A nanobody against a BolA protein

The starting design was a nanobody that sat across the helices of a BolA protein from Pentapetalae, with its CDR2 loop reaching toward the adjoining strands.

Target sequence: MASRAVASRAIRIKTKLSSELKPVLIDVEDVSHQHAGHAAVKHSGSGGETHFNVKIVSDKFDGQSLVKRHRMVYGLLDDELGSGLHALSIVAKTPKEA

Starting nanobody, numbered sequentially along the chain: QVQLVESGGGLVQAGGSLRLSCTASGYTSGIVIMAWYRQAPGKERELVAAIERTSFADYADSVKGRFTISRDNTKNTVSLQMDSLKPEDTAVYYCNALLLEPRGRKLRDFWGQGTQVTVSS

The two are predicted to dock like this:
């Protein structure tokens, strides 16, 4: 019997950012397969999870410079960055800027 | 591991224009933000403009409408077009890169050596 005790990194990122930033829009896309060699192709459900594109639209960014927004998002994902998140491409906007 | 080289500074009359350029070399794939800061004599270094990889940018209030930051991701070059220059824009301008280091995965700032911009009245 196979069971999942731990959510995927995509789900963990989405859950963390949604909880902390209360976004009106969030999109988390695992793009690891586009950057990894073919070694991870054979591992269903768990390979890679190293490269993500993240789009966040949140009022929490109001009044915050781009530098501060990036520091905020990277800070919120510190545990993931320490445990295998290799690359992160972020779009972080207020609803007015979206 | 990231080197930043600025160019384009100089002396210009009030109302004039300058274009600064900065090229990054080395470990450039980790760069998340490129920015221009400036420091006038006796003052703290301040953020002027920043731009992310998707070309979304922001600006200090004092330069909005006059300065435009742009980025060429294929050449790892960031530029600052400075129009309608004022004497209060006189400063050393520094290129900055905010980079996610490959080891430890922490954000770190890298700085150029600075280029002088002098605006005479």
């Amino acid at each position: 019997m196979a069971s999942r005790a731990v959510a995927s990194r995509a789900i963990r990122i989405k859950t963390k950012l949604s909880s902390e930033l209360k976004p009106v829009l969030i999109d988390v896309e695992d793009v690891s397969h586009q950057h990894a060699g073919h070694a991870a192709v054979k591992h269903s459900g768990s390979g890679g999870e190293t490269h993500f594109n993240v789009k966040i639209v949140s009022d929490k960014f109001d009044g915050q410079s781009l530098v501060k927004r990036h520091r905020m998002v990277y800070g919120l994902l510190d545990d993931e960055l320490g445990s295998g998140l290799h690359a992160l491409s972020i779009v972080a906007k207020t609803p007015k800027e979206a | 591991q990231v080197q930043l080289v600025e160019s384009g500074g100089g002396l210009v009359q009030a109302g004039g224009s300058l274009r600064l350029s900065c090229t990054a070399s080395g470990y450039t794939s980790g760069i998340v933000i490129m920015a221009w800061y400036r420091q006038a004599p006796g003052k703290e270094r301040e953020l002027v403009a920043a731009i992310e990889r998707t070309s979304f940018a922001d600006y200090a209030d004092s330069v909005k409408g006059r300065f435009t930051i742009s980025r060429d991701n294929t050449k790892n070059t960031v530029s600052l077009q400075m129009d309608s220059l004022k004497p209060e824009d006189t400063a050393v301008y520094y290129c900055n890169a905010l980079l996610l280091e490959p080891r430890g995965r922490k954000l770190r700032d890298f700085w150029g050596q600075g280029t002088q911009v002098t605006v005479s009245s």

The binder's Ile33 lay against target Leu66, Val67 and His70, and its Phe56 against Leu66, Lys93 and Glu97. In CDR3, binder leucines covered target Arg71 and Tyr74, and Asp109 formed a salt bridge with Arg71. All structures here were predicted, and every outcome rests on a computed score of the interface, not a measurement. Each step was compared with the parent sequence, the best design up to that point.

The first step changed valine 32 to leucine, aspartate 58 to glycine and arginine 105 to glycine. Predicted affinity fell sharply. Leu32 kept target Tyr74 but lost His70. Gly58 gave up a hydrogen bond to the backbone of target Leu66, and Gly105 lost the arginine's packing against Leu81 and His86. A new hydrogen bond from binder Glu52 to target His70 evidently did not compensate.

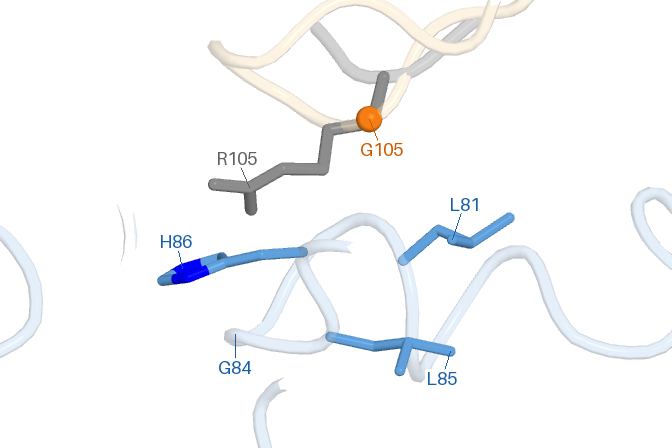
Arginine 105 to glycine near target Leu81 and His86, with the old side chain gray, the new one orange and target residues blue. The close-ups each come from a single predicted structure, whose polar contacts are dashed; the text goes by what most predictions agree on, which may be fewer bonds.

Isoleucine 33 to leucine was then paired with arginine 105 to glycine. The variant was superior by the score and became the parent sequence. Leu33 met the same target residues, Leu66, Val67 and His70, with a differently branched side chain. Although Gly105 again shed contacts, binder Glu52 gained a hydrogen bond to the backbone of target Ala92, and Leu100 reached Ala87, suggesting a small adjustment in fit.

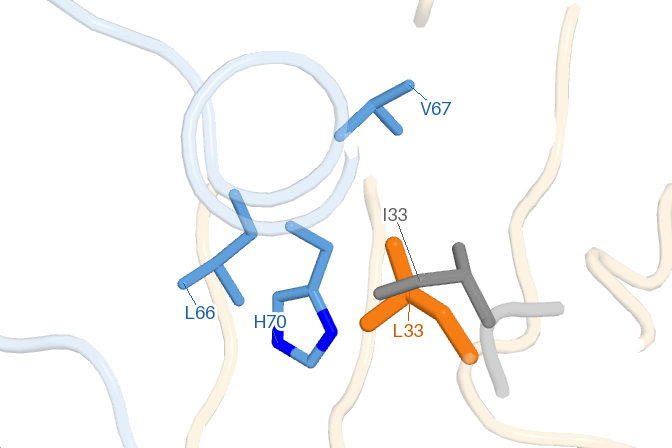
Isoleucine 33 to leucine beside target Leu66, Val67 and His70.

Next came threonine 28 to isoleucine, threonine 54 to serine and aspartate 58 to glycine. Predicted affinity rose, and all three were carried forward. The contacts do not explain why: position 28 stayed clear of the target, position 54 only grazed Val91, and Gly58 lost the hydrogen bond to Leu66. With both glycines now accepted, Leu32 became the likeliest, though unproven, cause of the first step's result.

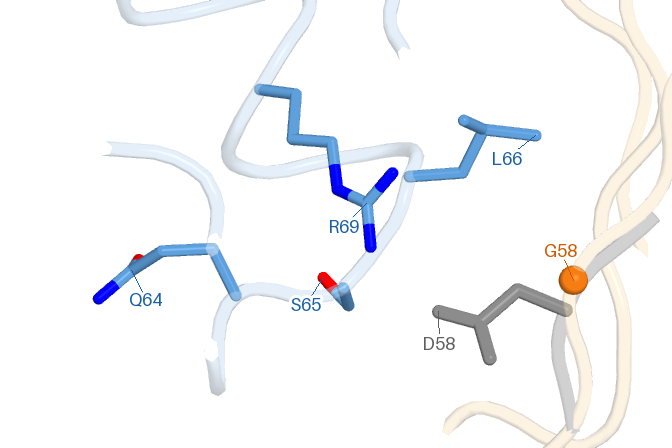
Aspartate 58 to glycine near target Ser65 and Leu66.

Valine 32 to isoleucine, leucine 33 to tyrosine and isoleucine 51 to proline together gave a markedly inferior score. No reliable complex was predicted. Tyrosine may have been too large for the site at target Leu66, Val67 and His70, and proline may have distorted the start of CDR2.

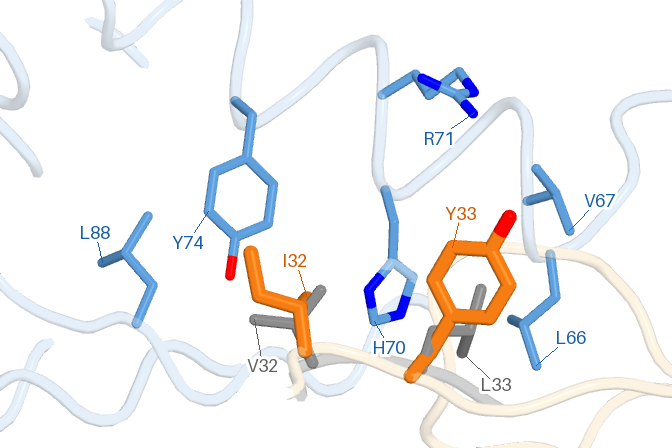
Leucine 33 to tyrosine and valine 32 to isoleucine, overlaid on the parent's pose near target Leu66, His70 and Tyr74.

With alanine 50 to valine, phenylalanine 56 to isoleucine and leucine 100 to proline, predicted affinity fell steeply. The binder's placement became uncertain. In the parent sequence, Ala50 and Phe56 both rested on target Leu66, while Leu100 covered Tyr74 and Leu81, so any of these changes in shape could have spoiled the packing.

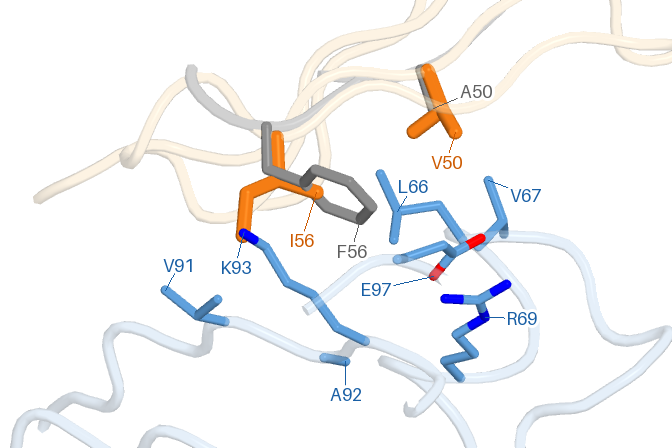
Phenylalanine 56 to isoleucine and alanine 50 to valine, overlaid on the parent's pose near target Leu66, Lys93 and Glu97.

Glutamate 52 to tyrosine, alanine 57 to phenylalanine and glycine 105 to methionine followed. This variant was far inferior by the score and had no dependable pose. Binder Glu52 had hydrogen-bonded to target His70 and the Ala92 backbone, an arrangement tyrosine would be unlikely to reproduce. Added bulk at the other positions may also have contributed.

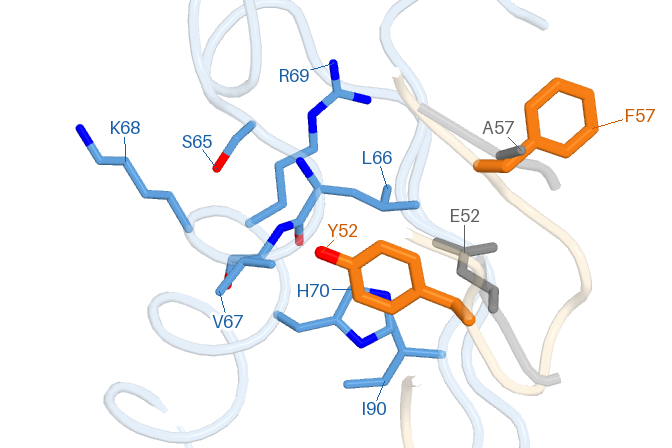
Glutamate 52 to tyrosine and alanine 57 to phenylalanine, overlaid on the parent's pose near target Leu66 and His70.

When arginine 53 to leucine was combined with leucine 107 to phenylalanine, predicted affinity fell a long way. Leu53 settled against target Ser89, but Phe107 retained only Tyr74, losing Arg71, and binder Leu100 came off Tyr74. The rigid ring may have displaced its neighbor, although removing the arginine could also have mattered.

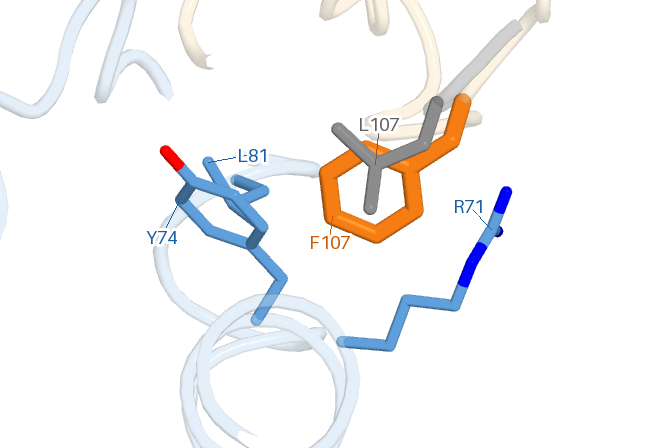
Leucine 107 to phenylalanine beside target Arg71, Tyr74 and Leu81.

Serine 55 to glycine with lysine 106 to arginine left the score essentially level, and the parent sequence stayed. Position 55 had no lasting target contact in either form, and Arg106 lost only a marginal touch on target Asp78.

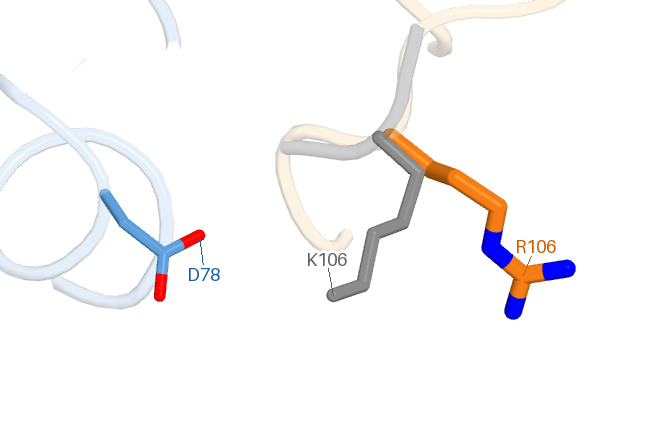
Lysine 106 to arginine near target Asp78.

The next step took leucine 100 to phenylalanine and glutamate 101 to valine. Predicted affinity hardly moved, and neither was kept. Phe100 added target His86 to Tyr74 and Leu81, and binder Pro102 also reached His86, while position 101 remained off the interface. More contact did not by itself improve the prediction.

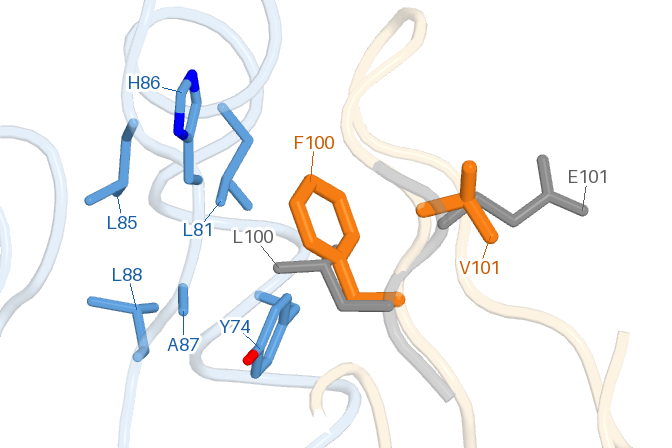
Leucine 100 to phenylalanine and glutamate 101 to valine near target Tyr74, Leu81 and His86.

Valine 32 to proline, leucine 99 to alanine and lysine 106 to arginine produced a variant superior by the score, which became the parent sequence. Pro32 withdrew from target Tyr74, Ala99 just brushed it, and binder Leu107 left Arg71. Meanwhile, binder Tyr27 gained hydrogen bonds to target His38 and His51. Proline restricts backbone motion and may have reshaped CDR1, but its effect was not isolated. Arg106 had already appeared in a neutral step.

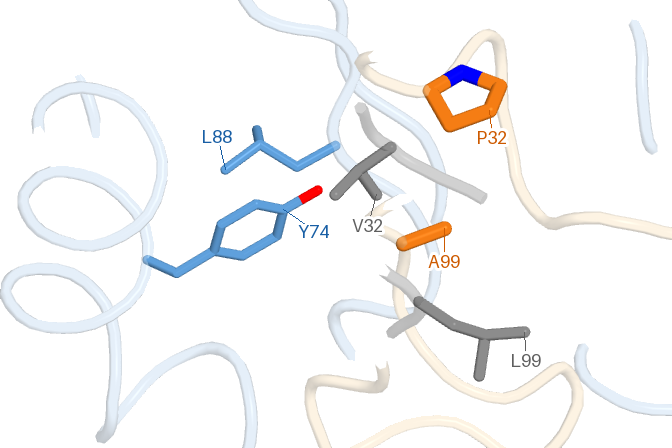
Valine 32 to proline and leucine 99 to alanine near target Tyr74 and Leu88.

After alanine 50 to glycine, phenylalanine 56 to proline and leucine 100 to tyrosine, predicted affinity fell heavily. The complex could not be modelled with confidence. The first two mutations removed nonpolar surface that had covered target Leu66, and the third put a larger, more polar group where leucine had fitted among Tyr74, Leu81, His86 and Ala87.

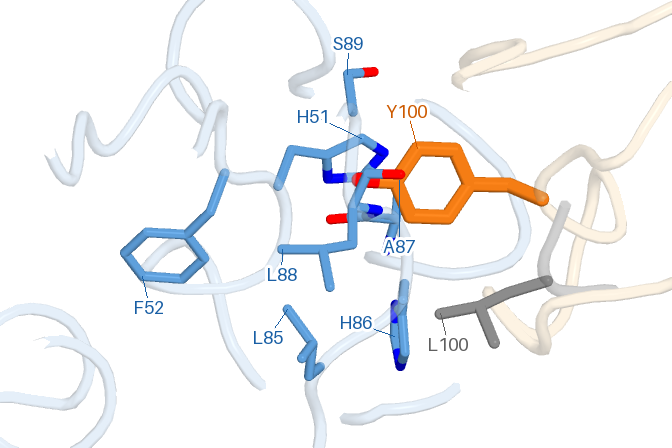
Leucine 100 to tyrosine, overlaid on the parent's pose near target His86, Ala87 and Leu88.

Leucine 33 to asparagine, leucine 98 to aspartate and leucine 100 to isoleucine proved greatly inferior by the score. No convincing pose emerged. Leu33 had lain on target Leu66, Val67 and His70, and Leu98 on Arg71. Polar replacements would pay a cost for shedding water at such sites, a plausible reason for the decline.

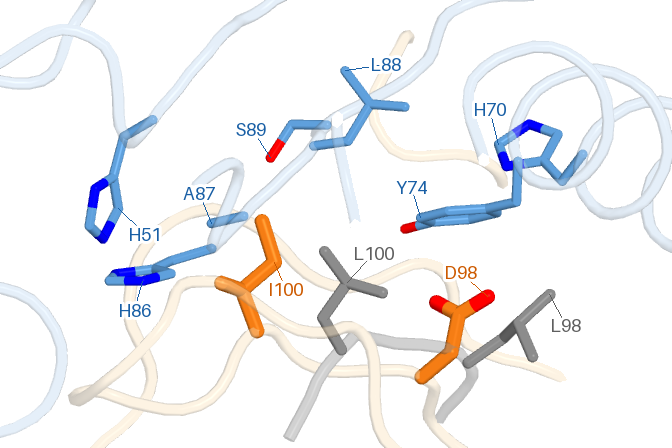
Leucine 100 to isoleucine and leucine 98 to aspartate, overlaid on the parent's pose near target His70, Tyr74 and His86.

Another step introduced glutamate 52 to threonine and arginine 103 to tryptophan. Predicted affinity fell substantially. The shorter Thr52 only skimmed target Leu66 and His70, losing the hydrogen bonds to His70 and Ala92. Position 103 remained peripheral, and binder Tyr27 left the target histidines. Insufficient reach at position 52 was a likely factor.

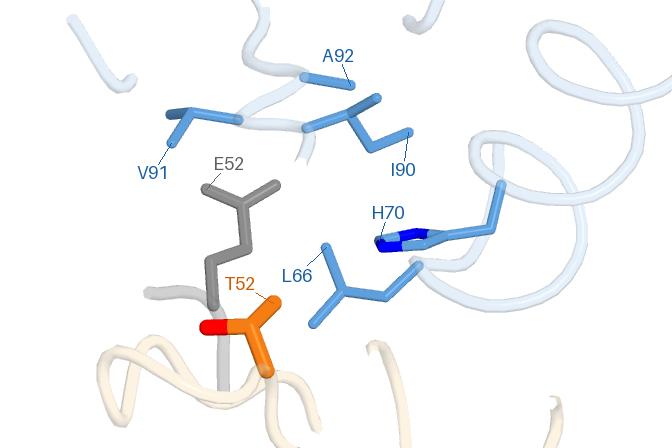
Glutamate 52 to threonine near target Leu66, His70 and Ala92.

Glycine 30 to alanine plus leucine 98 to methionine scored about the same as the parent sequence, which was retained. Ala30 lost faint contacts with target Ala87 and Ser89, while the flexible, nonpolar Met98 kept Arg71 and added His70. Binder Tyr27 again lost its hydrogen bonds, suggesting that they were not indispensable.

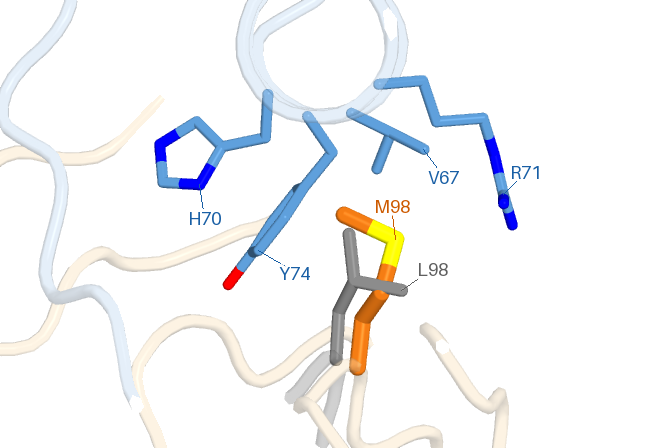
Leucine 98 to methionine beside target His70, Arg71 and Tyr74.

For leucine 33 to serine with leucine 98 to glutamate, the score was far inferior. The binder had no trustworthy placement. An acid beside target Arg71 might seem attractive, but binder Asp109 already paired with that charge, and serine offered little to cover target Leu66 and Val67. Lost nonpolar packing at either position could account for the result.

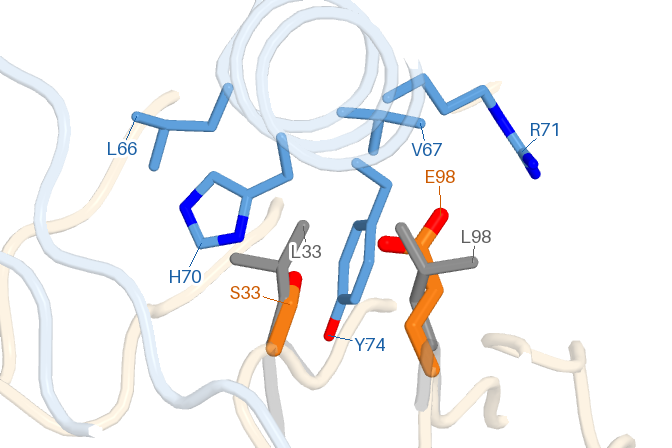
Leucine 98 to glutamate and leucine 33 to serine, overlaid on the parent's pose near target Leu66, Val67 and Arg71.

Glutamate 52 to asparagine and alanine 99 to leucine brought a large fall in predicted affinity. Though polar, Asn52 made neither of glutamate's hydrogen bonds and only grazed target Leu66, His70 and Ile90. Leu99 found no stable contact, and binder Tyr27 disengaged. Since leucine had occupied position 99 in earlier parents, the loss of glutamate was the stronger suspect.

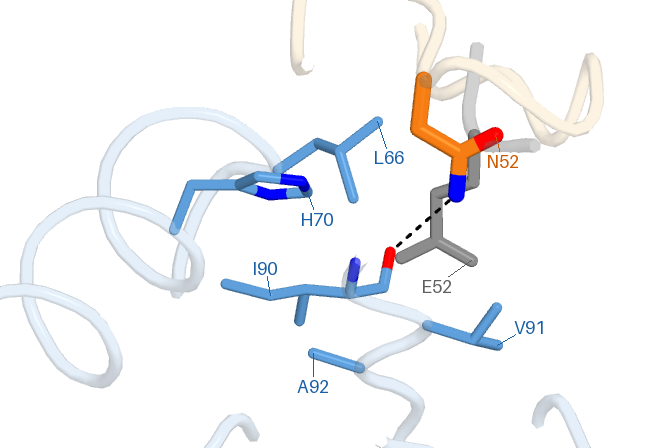
Glutamate 52 to asparagine near target Leu66, His70 and Ala92.

Glutamate 52 to isoleucine, phenylalanine 56 to glutamine and leucine 100 to phenylalanine were tried together. Predicted affinity fell sharply, and no well-defined complex remained. Phe100 had been tolerated in an earlier parent, so the missing hydrogen bonds at position 52 and the missing ring over target Leu66 were more probable causes.

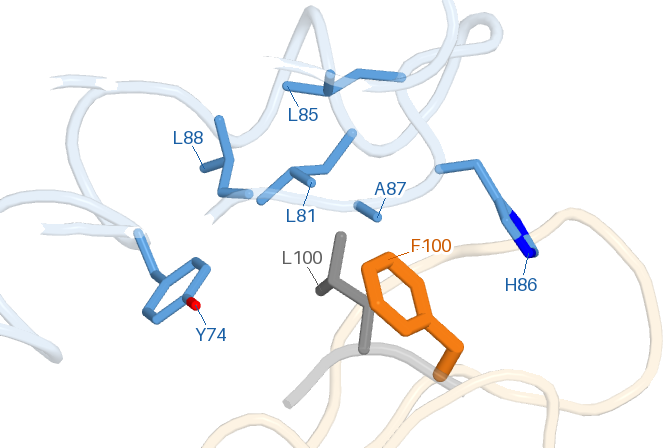
Leucine 100 to phenylalanine, overlaid on the parent's pose near target Tyr74, Leu81 and His86.

The best design overall was the one formed when Pro32, Ala99 and Arg106 joined Ile28, Leu33, Ser54, Gly58 and Gly105. It was far superior to the start by the score, with a confidently predicted interface.

Final sequence: QVQLVESGGGLVQAGGSLRLSCTASGYISGIPLMAWYRQAPGKERELVAAIERSSFAGYADSVKGRFTISRDNTKNTVSLQMDSLKPEDTAVYYCNALALEPRGGRLRDFWGQGTQVTVSS

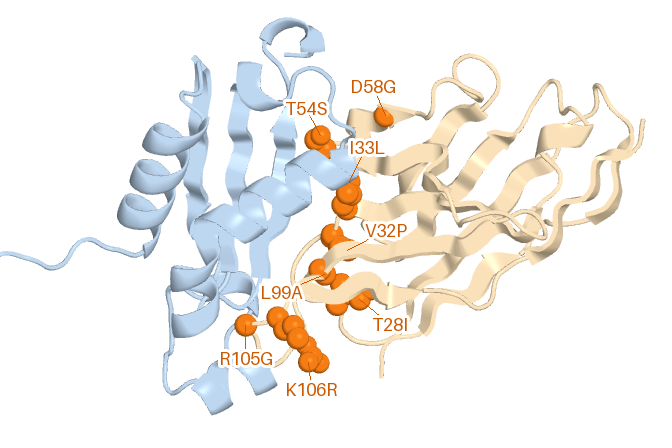
The final complex, with the target pale blue, the binder pale orange and side chains that differ from the start as orange spheres.

The predictions favored nonpolar cover for the target's helices: leucine at binder position 33 against Leu66, Val67 and His70, with Ala50 and Phe56 also on Leu66. In CDR3 they favored leucine or methionine at 98 against Arg71, leucine at 100 (phenylalanine was tolerated once), and leucine at 107 against Tyr74. The preferred polar anchor was binder Glu52, long enough to bond to both His70 and the Ala92 backbone. The best model also kept the Asp109 salt bridge to Arg71, and bonds from binder Ser29, Ile31 and Arg53 to target His86 and Ser89.

The predictions disfavored variants that replaced Glu52 or Phe56, put polar or bulky residues at 33, or placed acids at 98, although each such mutation came with others. The original side chains at binder positions 58 and 105 appeared dispensable.